# Side-chain changes in a nanobody designed against a bacterial acetyltransferase

The starting design is a nanobody modelled against a bacterial acetyltransferase, across a surface of strands and adjoining loops.

Target: MNGRRVRLGKRNVVNFGTLIDGRTFPVTFGDDVSIGPEATILTLGHDPQSTSFETAGGPVVIGNRTWIGYRAIIMPGVSIGEGAVVAAGAVVTKDVDPFTIVAGVPAKPIGKRSDKLNYQLGFHPLFR

Starting nanobody: QVQLQESGGGLVQAGGSLRLSCKASGIILSRSITTWYRQAPGKERELVALITRFGEINTVDSVKGRFTISRDNVQNTVYLEMNNLKPEDTAVYYCNAFVRDTRTLYWGQGTQVTVSS

The two are predicted to dock like this:
């Protein structure tokens, strides 16, 4: 399988033992992403609701300034929004909203990242 | 019936600009990952840019600063603004949309972009 469907942004940290499967569908990362050791990002699998042998899959998109925890698993077709955190050991089966912390199997929201106020207050406002 | 219709391709001189459109019917692009790909003759199809349902964008380095993807939710259309075009940008450009809820990928028919020196 050709690995060129994996695209990294700038200043990303991908720790040892991490598997990123960009065989058929792309895996794209924004900037400043931290991926903990032994994480797994999948783009192929089978739909458990399917009665056929069909391969199911989808692209995975990981937003800027995200944190993917130790041994987390990202399932096919998931978008992880900017600033989101995937806790260690989580299995993410659905999109994660920006600045949301998810944990567990299956991953569920457990909190929000609200510590961006210092940067947002120093930035030029886009809305008036 | 789901359809993705690309338009806006054509012949343009190097340094010129084009705006591609991918208009959808039967699906809502603001609930999808919408991606532009291109395929030059004899080459594999390659990702150019994408936009998520959150409006978050990823653009490949070779076209960053020249190409801009955007979405108009009212028109249910995704655009690719291509500036400072180069002969190596010559390709058929394809739109696709991945709908997470149905786990289904839809492709458009493609639109030709030809950049002459």
């Amino acid at each position: 399988m050709n690995g060129r469907r994996v695209r990294l942004g700038k200043r990303n940290v991908v720790n040892f033992g991490t598997l990123i499967d960009g065989r058929t569908f792309p895996v794209t990362f924004g900037d400043d992403v931290s991926i903990g050791p032994e994480a797994t990002i999948l783009t192929l699998g089978h739909d458990p609701q399917s009665t056929s042998f069909e391969t199911a899959g989808g692209p995975v998109v990981i937003g800027n300034r995200t944190w993917i925890g130790y041994r987390a698993i990202i399932m096919p077709g998931v978008s992880i929004g900017e600033g989101a955190v995937v806790a260690a050991g989580a299995v993410v089966t659905k999109d994660v909203d920006p600045f949301t912390i998810v944990a567990g199997v299956p991953a569920k929201p457990i909190g929000k990242r609200s510590d961006k106020l210092n940067y947002q207050l120093g930035f030029h406002p886009l809305f008036r | 019936q789901v359809q993705l219709q690309e338009s806006g391709g054509g012949l343009v001189q190097a340094g010129g600009s084009l705006r591609l459109s991918c208009k959808a019917s039967g699906i809502i692009l603001s609930r999808s990952i919408t991606t532009w790909y291109r395929q030059a003759p004899g080459k594999e199809r390659e990702l150019v840019a994408l936009i998520t349902r959150f409006g978050e964008i990823n653009t490949v380095d070779s076209v960053k600063g020249r190409f801009t993807i955007s979405r108009d939710n009212v028109q249910n259309t995704v655009y690719l603004e291509m500036n400072n075009l180069k002969p190596e940008d010559t390709a058929v450009y394809y739109c696709n949309a991945f709908v997470r809820d149905t786990r289904t990928l839809y492709w458009g028919q493609g639109t030709q972009v030809t950049v002459s020196s």

Residues are numbered sequentially along each chain, without an antibody numbering scheme. All structures and outcomes here are computed, and none has been measured.

Binder residues I33 in CDR1 and L50 and T52 in CDR2 gather around the target's strand residue V61. The rest of the CDR2 contact reaches from the target's T28 and F29 to its loops around E82 and D95. CDR3 lies over the glycine-rich loops at target G57 and G77, and framework residues meet target R4, R7 and P26.

Each trial alters the incumbent, the best design so far, and is compared with it. Changed positions always belong to the binder.

## 1. Trial of I33L/L50W

I33 touches target V61, and L50 spans target T28 and V61. Put simply, I33L/L50W is predicted to make this binder stick less tightly, so the starting design stays.

L33 adds target P59 and W50 keeps the leucine's partners. Elsewhere, binder R100 gains a hydrogen bond to the target's G77 backbone, but binder L47 leaves target P26 and binder N58 loses target T28 and F29. The bulky indole may push this edge of the interface apart.

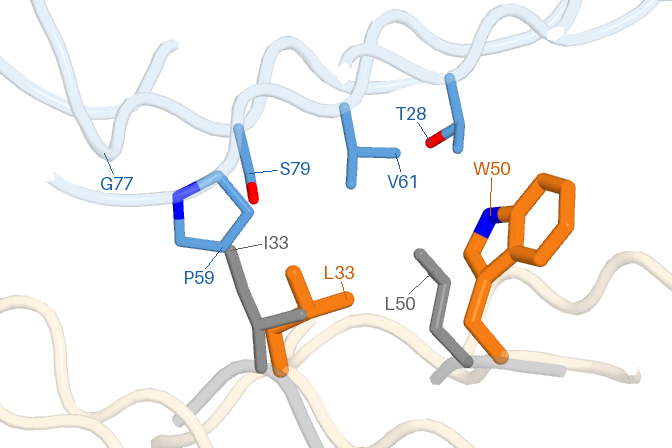
I33L/L50W near target T28, P59 and V61, with old side chains in gray, new ones in orange and target residues in blue. Throughout, dashed lines are the polar contacts of just the one model drawn; the description keeps to bonds found in a majority of the models.

## 2. Trial of T34V/F54S/V99T

T34 and V99 have no steady contact, whereas F54 rests against target S79, G81, V96, D97 and P98. The predicted effect of T34V/F54S/V99T is to weaken binding greatly, and it is discarded.

The variant has no reliable placement on the target. Serine cannot cover the surface that a phenyl ring does, which makes F54S the likeliest cause, though it is not tested alone.

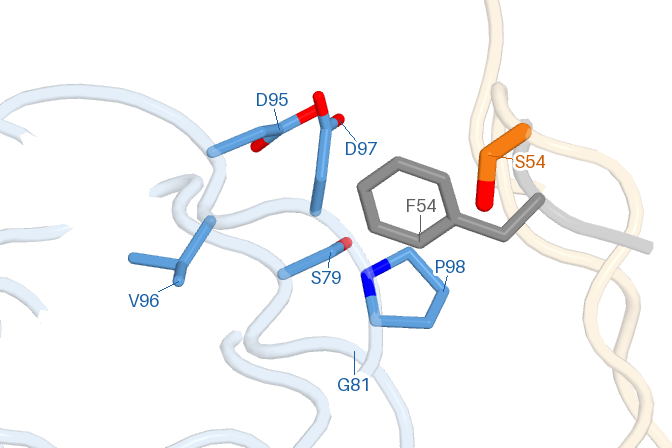
F54S beside target S79, G81, V96, D97 and P98.

## 3. Trial of T52L/N58S

T52 touches target V61, while N58 meets target T28 and hydrogen-bonds to the F29 backbone. Adding T52L/N58S is expected to make binding far weaker, and the incumbent stands.

No dependable complex emerges. Leucine may crowd the strand, and serine may be too short to reach the backbone.

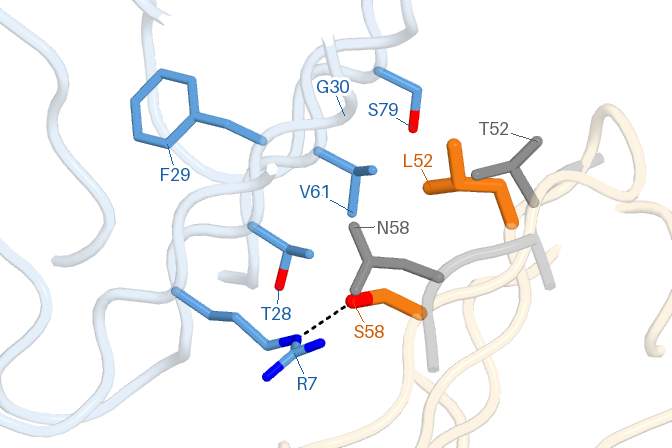
T52L/N58S near target T28, F29 and V61.

## 4. Trial of I33S/T52Y/F54K

I33 and T52 share target V61, and F54 covers the patch from target S79 to P98. The I33S/T52Y/F54K variant's predicted engagement fades sharply, so it is set aside.

Its position on the target is uncertain. Plausible causes include lost hydrophobic surface at 33, excess bulk at 52 and the missing ring at 54, which even lysine's charge near target D97 may not repay.

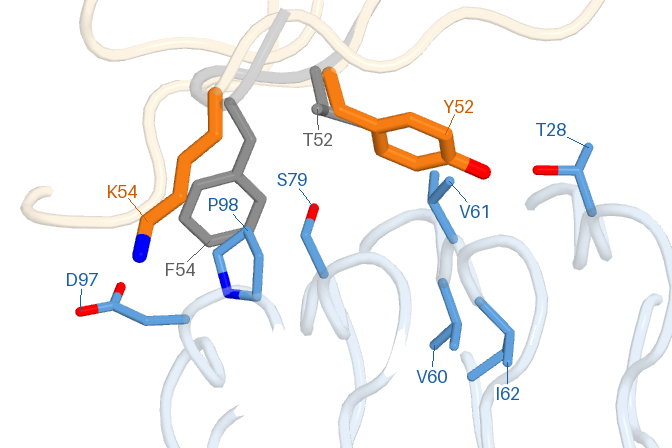
T52Y and F54K near target V61, S79, D97 and P98, with the variant laid onto the earlier design's pose.

## 5. Trial of I33F/R100K

I33 lies against target V61, and R100 in CDR3 rests on target G77 while hydrogen-bonding to the T93 backbone. As far as predicted binding goes, I33F/R100K is highly detrimental and is rejected.

The model cannot settle on a binding mode. Lysine keeps the charge but lacks arginine's flat, hydrogen-bonding guanidinium group, and phenylalanine may be too large beside target V61.

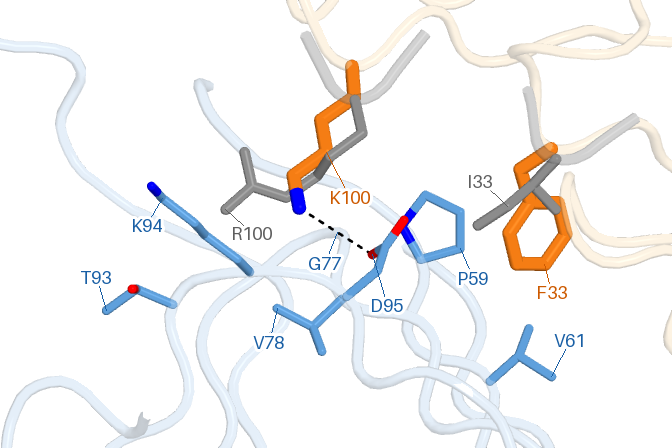
I33F/R100K near target V61, G77 and T93.

## 6. Trial of I33L/F98P

I33 contacts target V61, and F98 in CDR3 lies across target G57, G58, P59 and G77. Put simply, I33L/F98P is predicted to make the binder stick far less tightly, leaving the incumbent in place.

No convincing arrangement is found. Since L33 sat on the target in trial 1, proline is the stronger suspect: it removes the aromatic face and may distort the base of CDR3.

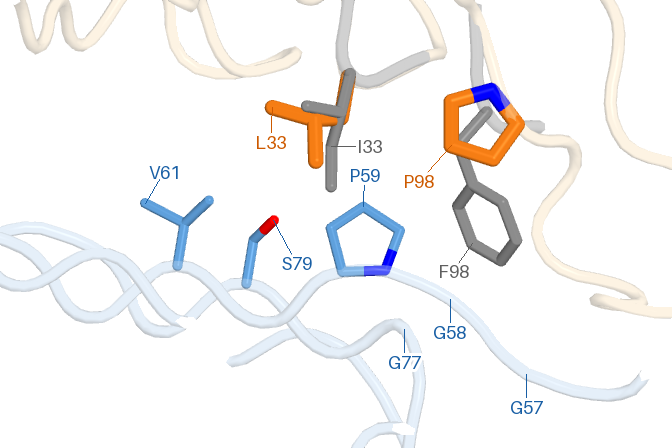
I33L/F98P near target G57, G58, P59, V61 and G77.

## 7. Trial of R53Y/E56D

In CDR2, R53 forms salt bridges with target D95 and D97. E56 touches target G81 and E82 and hydrogen-bonds to the E82 backbone, despite the like charge. What R53Y/E56D does to modelled binding is weaken it severely, and it is dropped.

The complex is poorly defined. Tyrosine gives up the charge pairing, while the shorter aspartate remains acidic and may miss the backbone.

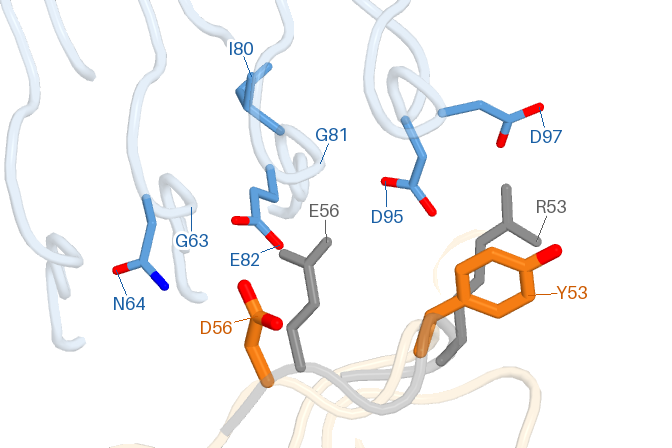
R53Y/E56D near target G81, E82, D95 and D97.

## 8. Trial of S32A/F98Y/D101E

S32 and D101 make no lasting contact, and F98 covers target G57, G58, P59 and G77. Adding S32A/F98Y/D101E is expected to make binding tighter, and this variant becomes the incumbent.

Y98 retains target G58, P59 and G77, binder L105 now reaches target F25, and A32 and E101 remain off the interface. A flat ring probably suits these loops because glycine leaves the backbone exposed, but the contacts do not show which change brings the gain.

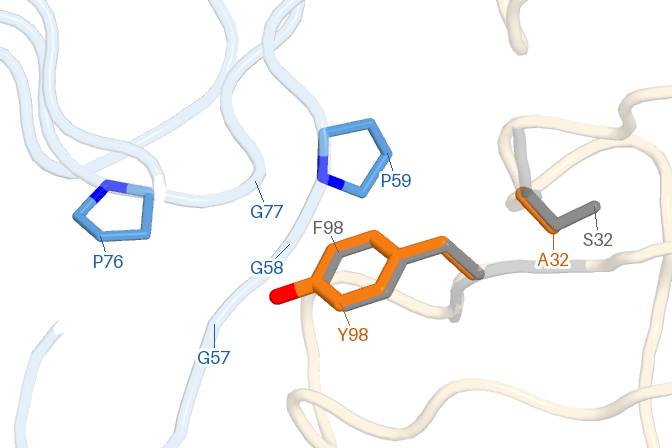
S32A and F98Y, with target G57, G58, P59 and G77.

## 9. Trial of L50V/R100F

L50 bridges target T28 and V61, and R100 meets target G77 and the T93 backbone. The L50V/R100F variant's engagement is predicted to fall steeply, so neither change is kept.

The binder has no trustworthy placement. Valine has less reach than leucine, and a phenyl ring cannot supply arginine's hydrogen bonds.

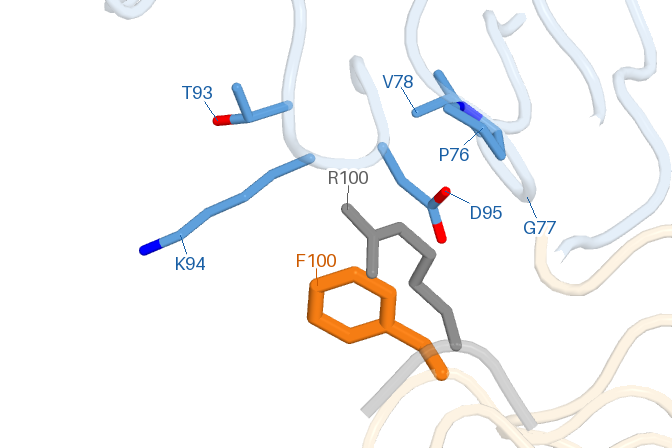
R100F near target G77, T93 and K94, with the variant laid onto the earlier design's pose.

## 10. Trial of R53K/L105E

In the incumbent, R53 pairs with target D95 and L105 in CDR3 touches target F25. For predicted binding, R53K/L105E is beneficial, and both changes are carried forward.

K53 preserves the salt bridge and also lies against target D95, while E105 only grazes target F25. Lysine may fit the aspartate more closely, and the F25 contact seems dispensable, but neither change is isolated.

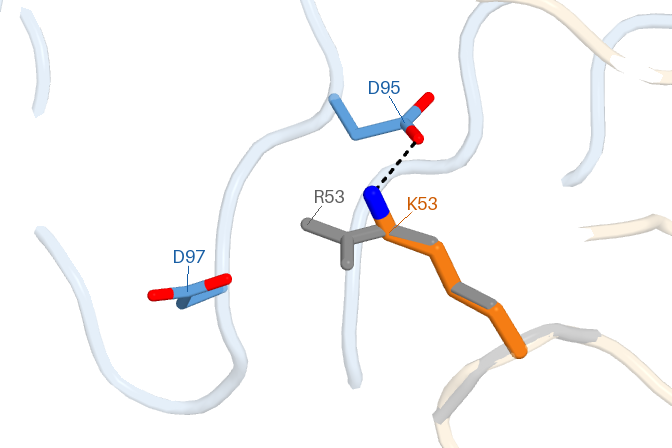
R53K beside target D95 and D97.

## 11. Trial of Y98G/R100A

Y98 covers target G57, G58, P59 and G77 and now hydrogen-bonds to the G57 backbone. R100 holds target G77 and T93. Put simply, Y98G/R100A is computed to make the binder stick much less tightly, and it is abandoned.

No well-defined complex results. Removing both long side chains probably leaves CDR3 with little to rest on the target.

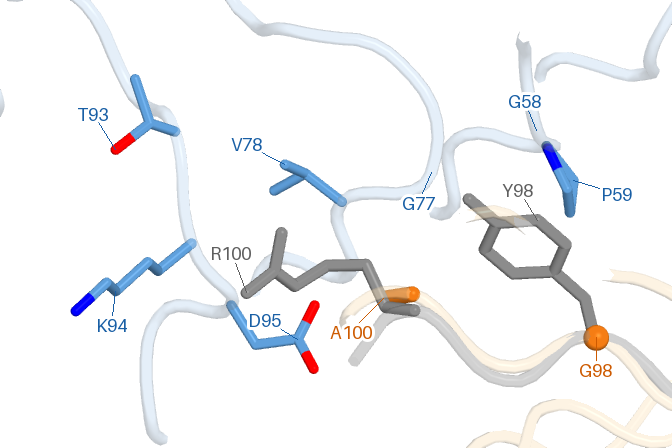
Y98G/R100A near target G58, P59, G77 and T93, with the variant laid onto the earlier design's pose.

## 12. Trial of K53E/F54L

K53 forms a salt bridge with target D95, and F54 sits among target S79, G81, V96, D97 and P98. What K53E/F54L does to predicted binding is weaken it greatly, so the incumbent remains.

The docking is unresolved. Glutamate would face a like charge, and leucine, although hydrophobic, lacks the ring's broad face.

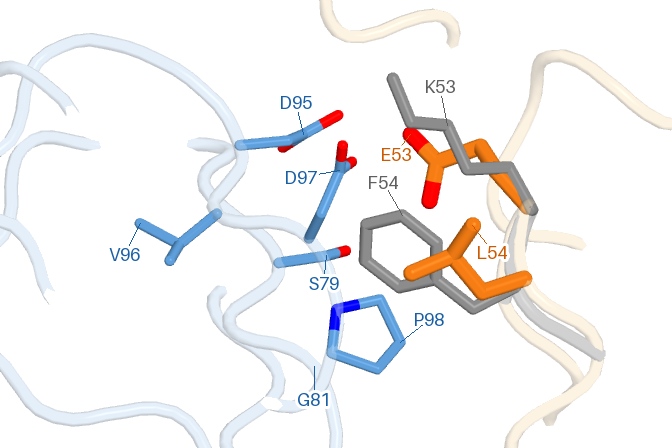
K53E/F54L near target S79, D95, D97 and P98, with the variant laid onto the earlier design's pose.

## 13. Trial of L50P/T52S/N58R

L50 touches target T28 and V61, T52 touches target V61, and N58 hydrogen-bonds to the target's F29 backbone. Adding L50P/T52S/N58R is expected to make binding weaker, and it is not adopted.

P50 keeps only target T28, S52 still meets V61, and R58 merely brushes target D31. Binder I33 gains target P59 and binder F54 gains I80 and D95, but binder E56 loses target G81 and its bond to E82. CDR2 appears to shift, trading backbone hydrogen bonds for packing that does not compensate.

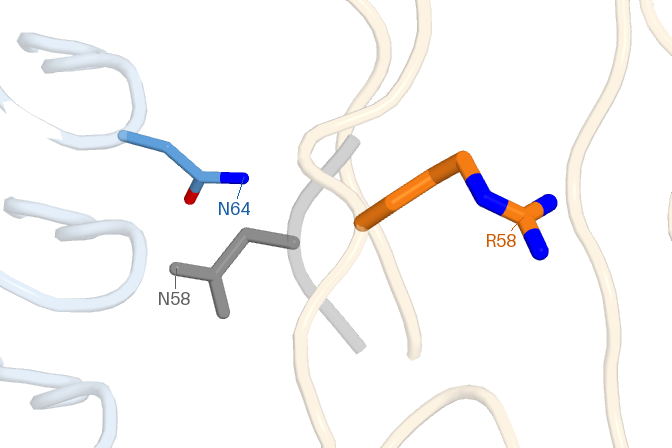
N58R near target N64, with the old binder laid onto the new pose.

## 14. Trial of I33L/Y98W

I33 contacts target V61, and Y98 lies over target G57, G58, P59 and G77, bonded to the G57 backbone. The I33L/Y98W variant's engagement is predicted to intensify, making it the new incumbent.

L33 reaches target P59 as well as V61. W98 covers the same loops as tyrosine but hydrogen-bonds to the target's G77 backbone instead. Either may help, and the result suggests that L50W was the liability in trial 1.

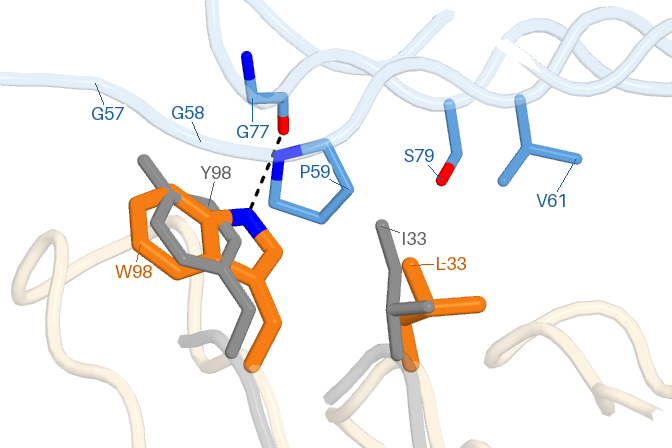
I33L/Y98W near target G57, G58, P59, V61 and G77.

## 15. Trial of K53R/W98Y

K53 touches and pairs with target D95, while W98 covers the glycine-rich loops and bonds to target G77. As far as predicted binding goes, K53R/W98Y is roughly neutral, and the incumbent is retained.

R53 keeps the salt bridge, and Y98 bonds to the target's G57 backbone while touching G58, P59 and G77. Unless the effects cancel, either basic residue and either ring will serve, hinting that L33 contributed in trial 14.

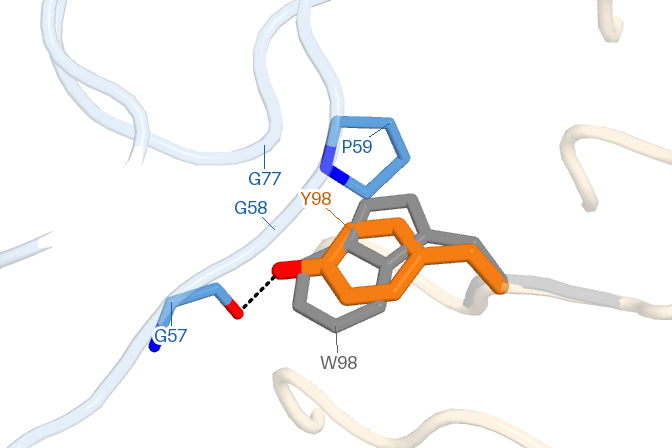
W98Y beside target G57, G58, P59 and G77.

## 16. Trial of I28L/N58R/W98F

I28 in CDR1 has no steady contact, N58 meets target T28 and the F29 backbone, and W98 bonds to target G77. Put simply, I28L/N58R/W98F is predicted to make the binder stick less tightly, and it is not kept.

L28 stays off the interface. R58 lies against target F29 and G30 and bonds to the I62 backbone instead, while F98 keeps the ring's contacts without a hydrogen bond. Losing the bond to F29, to G77 or to both may explain the decline.

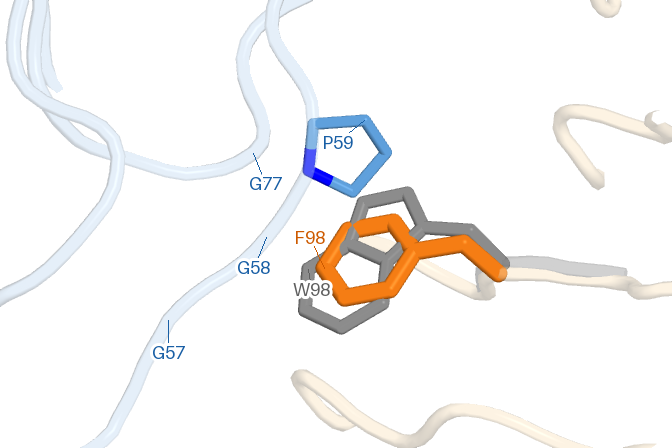
W98F beside target G57, G58, P59 and G77.

## The final design and what the target favors

The best design comes from trial 14 and carries S32A/I33L/R53K/F98W/D101E/L105E relative to the start. Its modelled interface is well defined and its predicted binding far stronger.

Final nanobody: QVQLQESGGGLVQAGGSLRLSCKASGIILSRALTTWYRQAPGKERELVALITKFGEINTVDSVKGRFTISRDNVQNTVYLEMNNLKPEDTAVYYCNAWVRETRTEYWGQGTQVTVSS

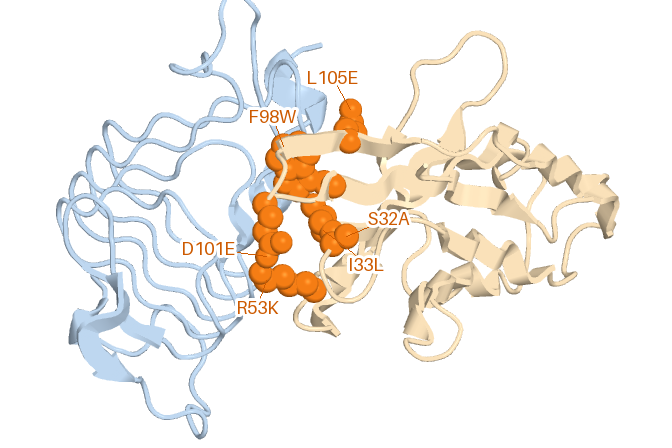
The final complex, with the target in pale blue, the binder in pale orange and side chains that differ from the start as orange spheres.

Because every trial combines changes, preferences at single positions are inferences. Around target V61, the predictions favor leucine at binder positions 33 and 50 and a small residue such as threonine at 52. They favor phenylalanine at 54 against target S79, G81 and V96 to P98, and lysine or arginine at 53 opposite target D95.

Over the target's glycine-rich loops, they favor a hydrogen-bonding aromatic at 98, either tryptophan or tyrosine. Binder E56, N58 and R100 are best retained for their bonds to the target backbone at E82, F29 and T93, respectively.

The predictions argue against added bulk at 33, 50 or 52, loss of the rings at 54 or 98, loss of positive charge at 53, and replacement of N58 or R100, even by lysine at 100.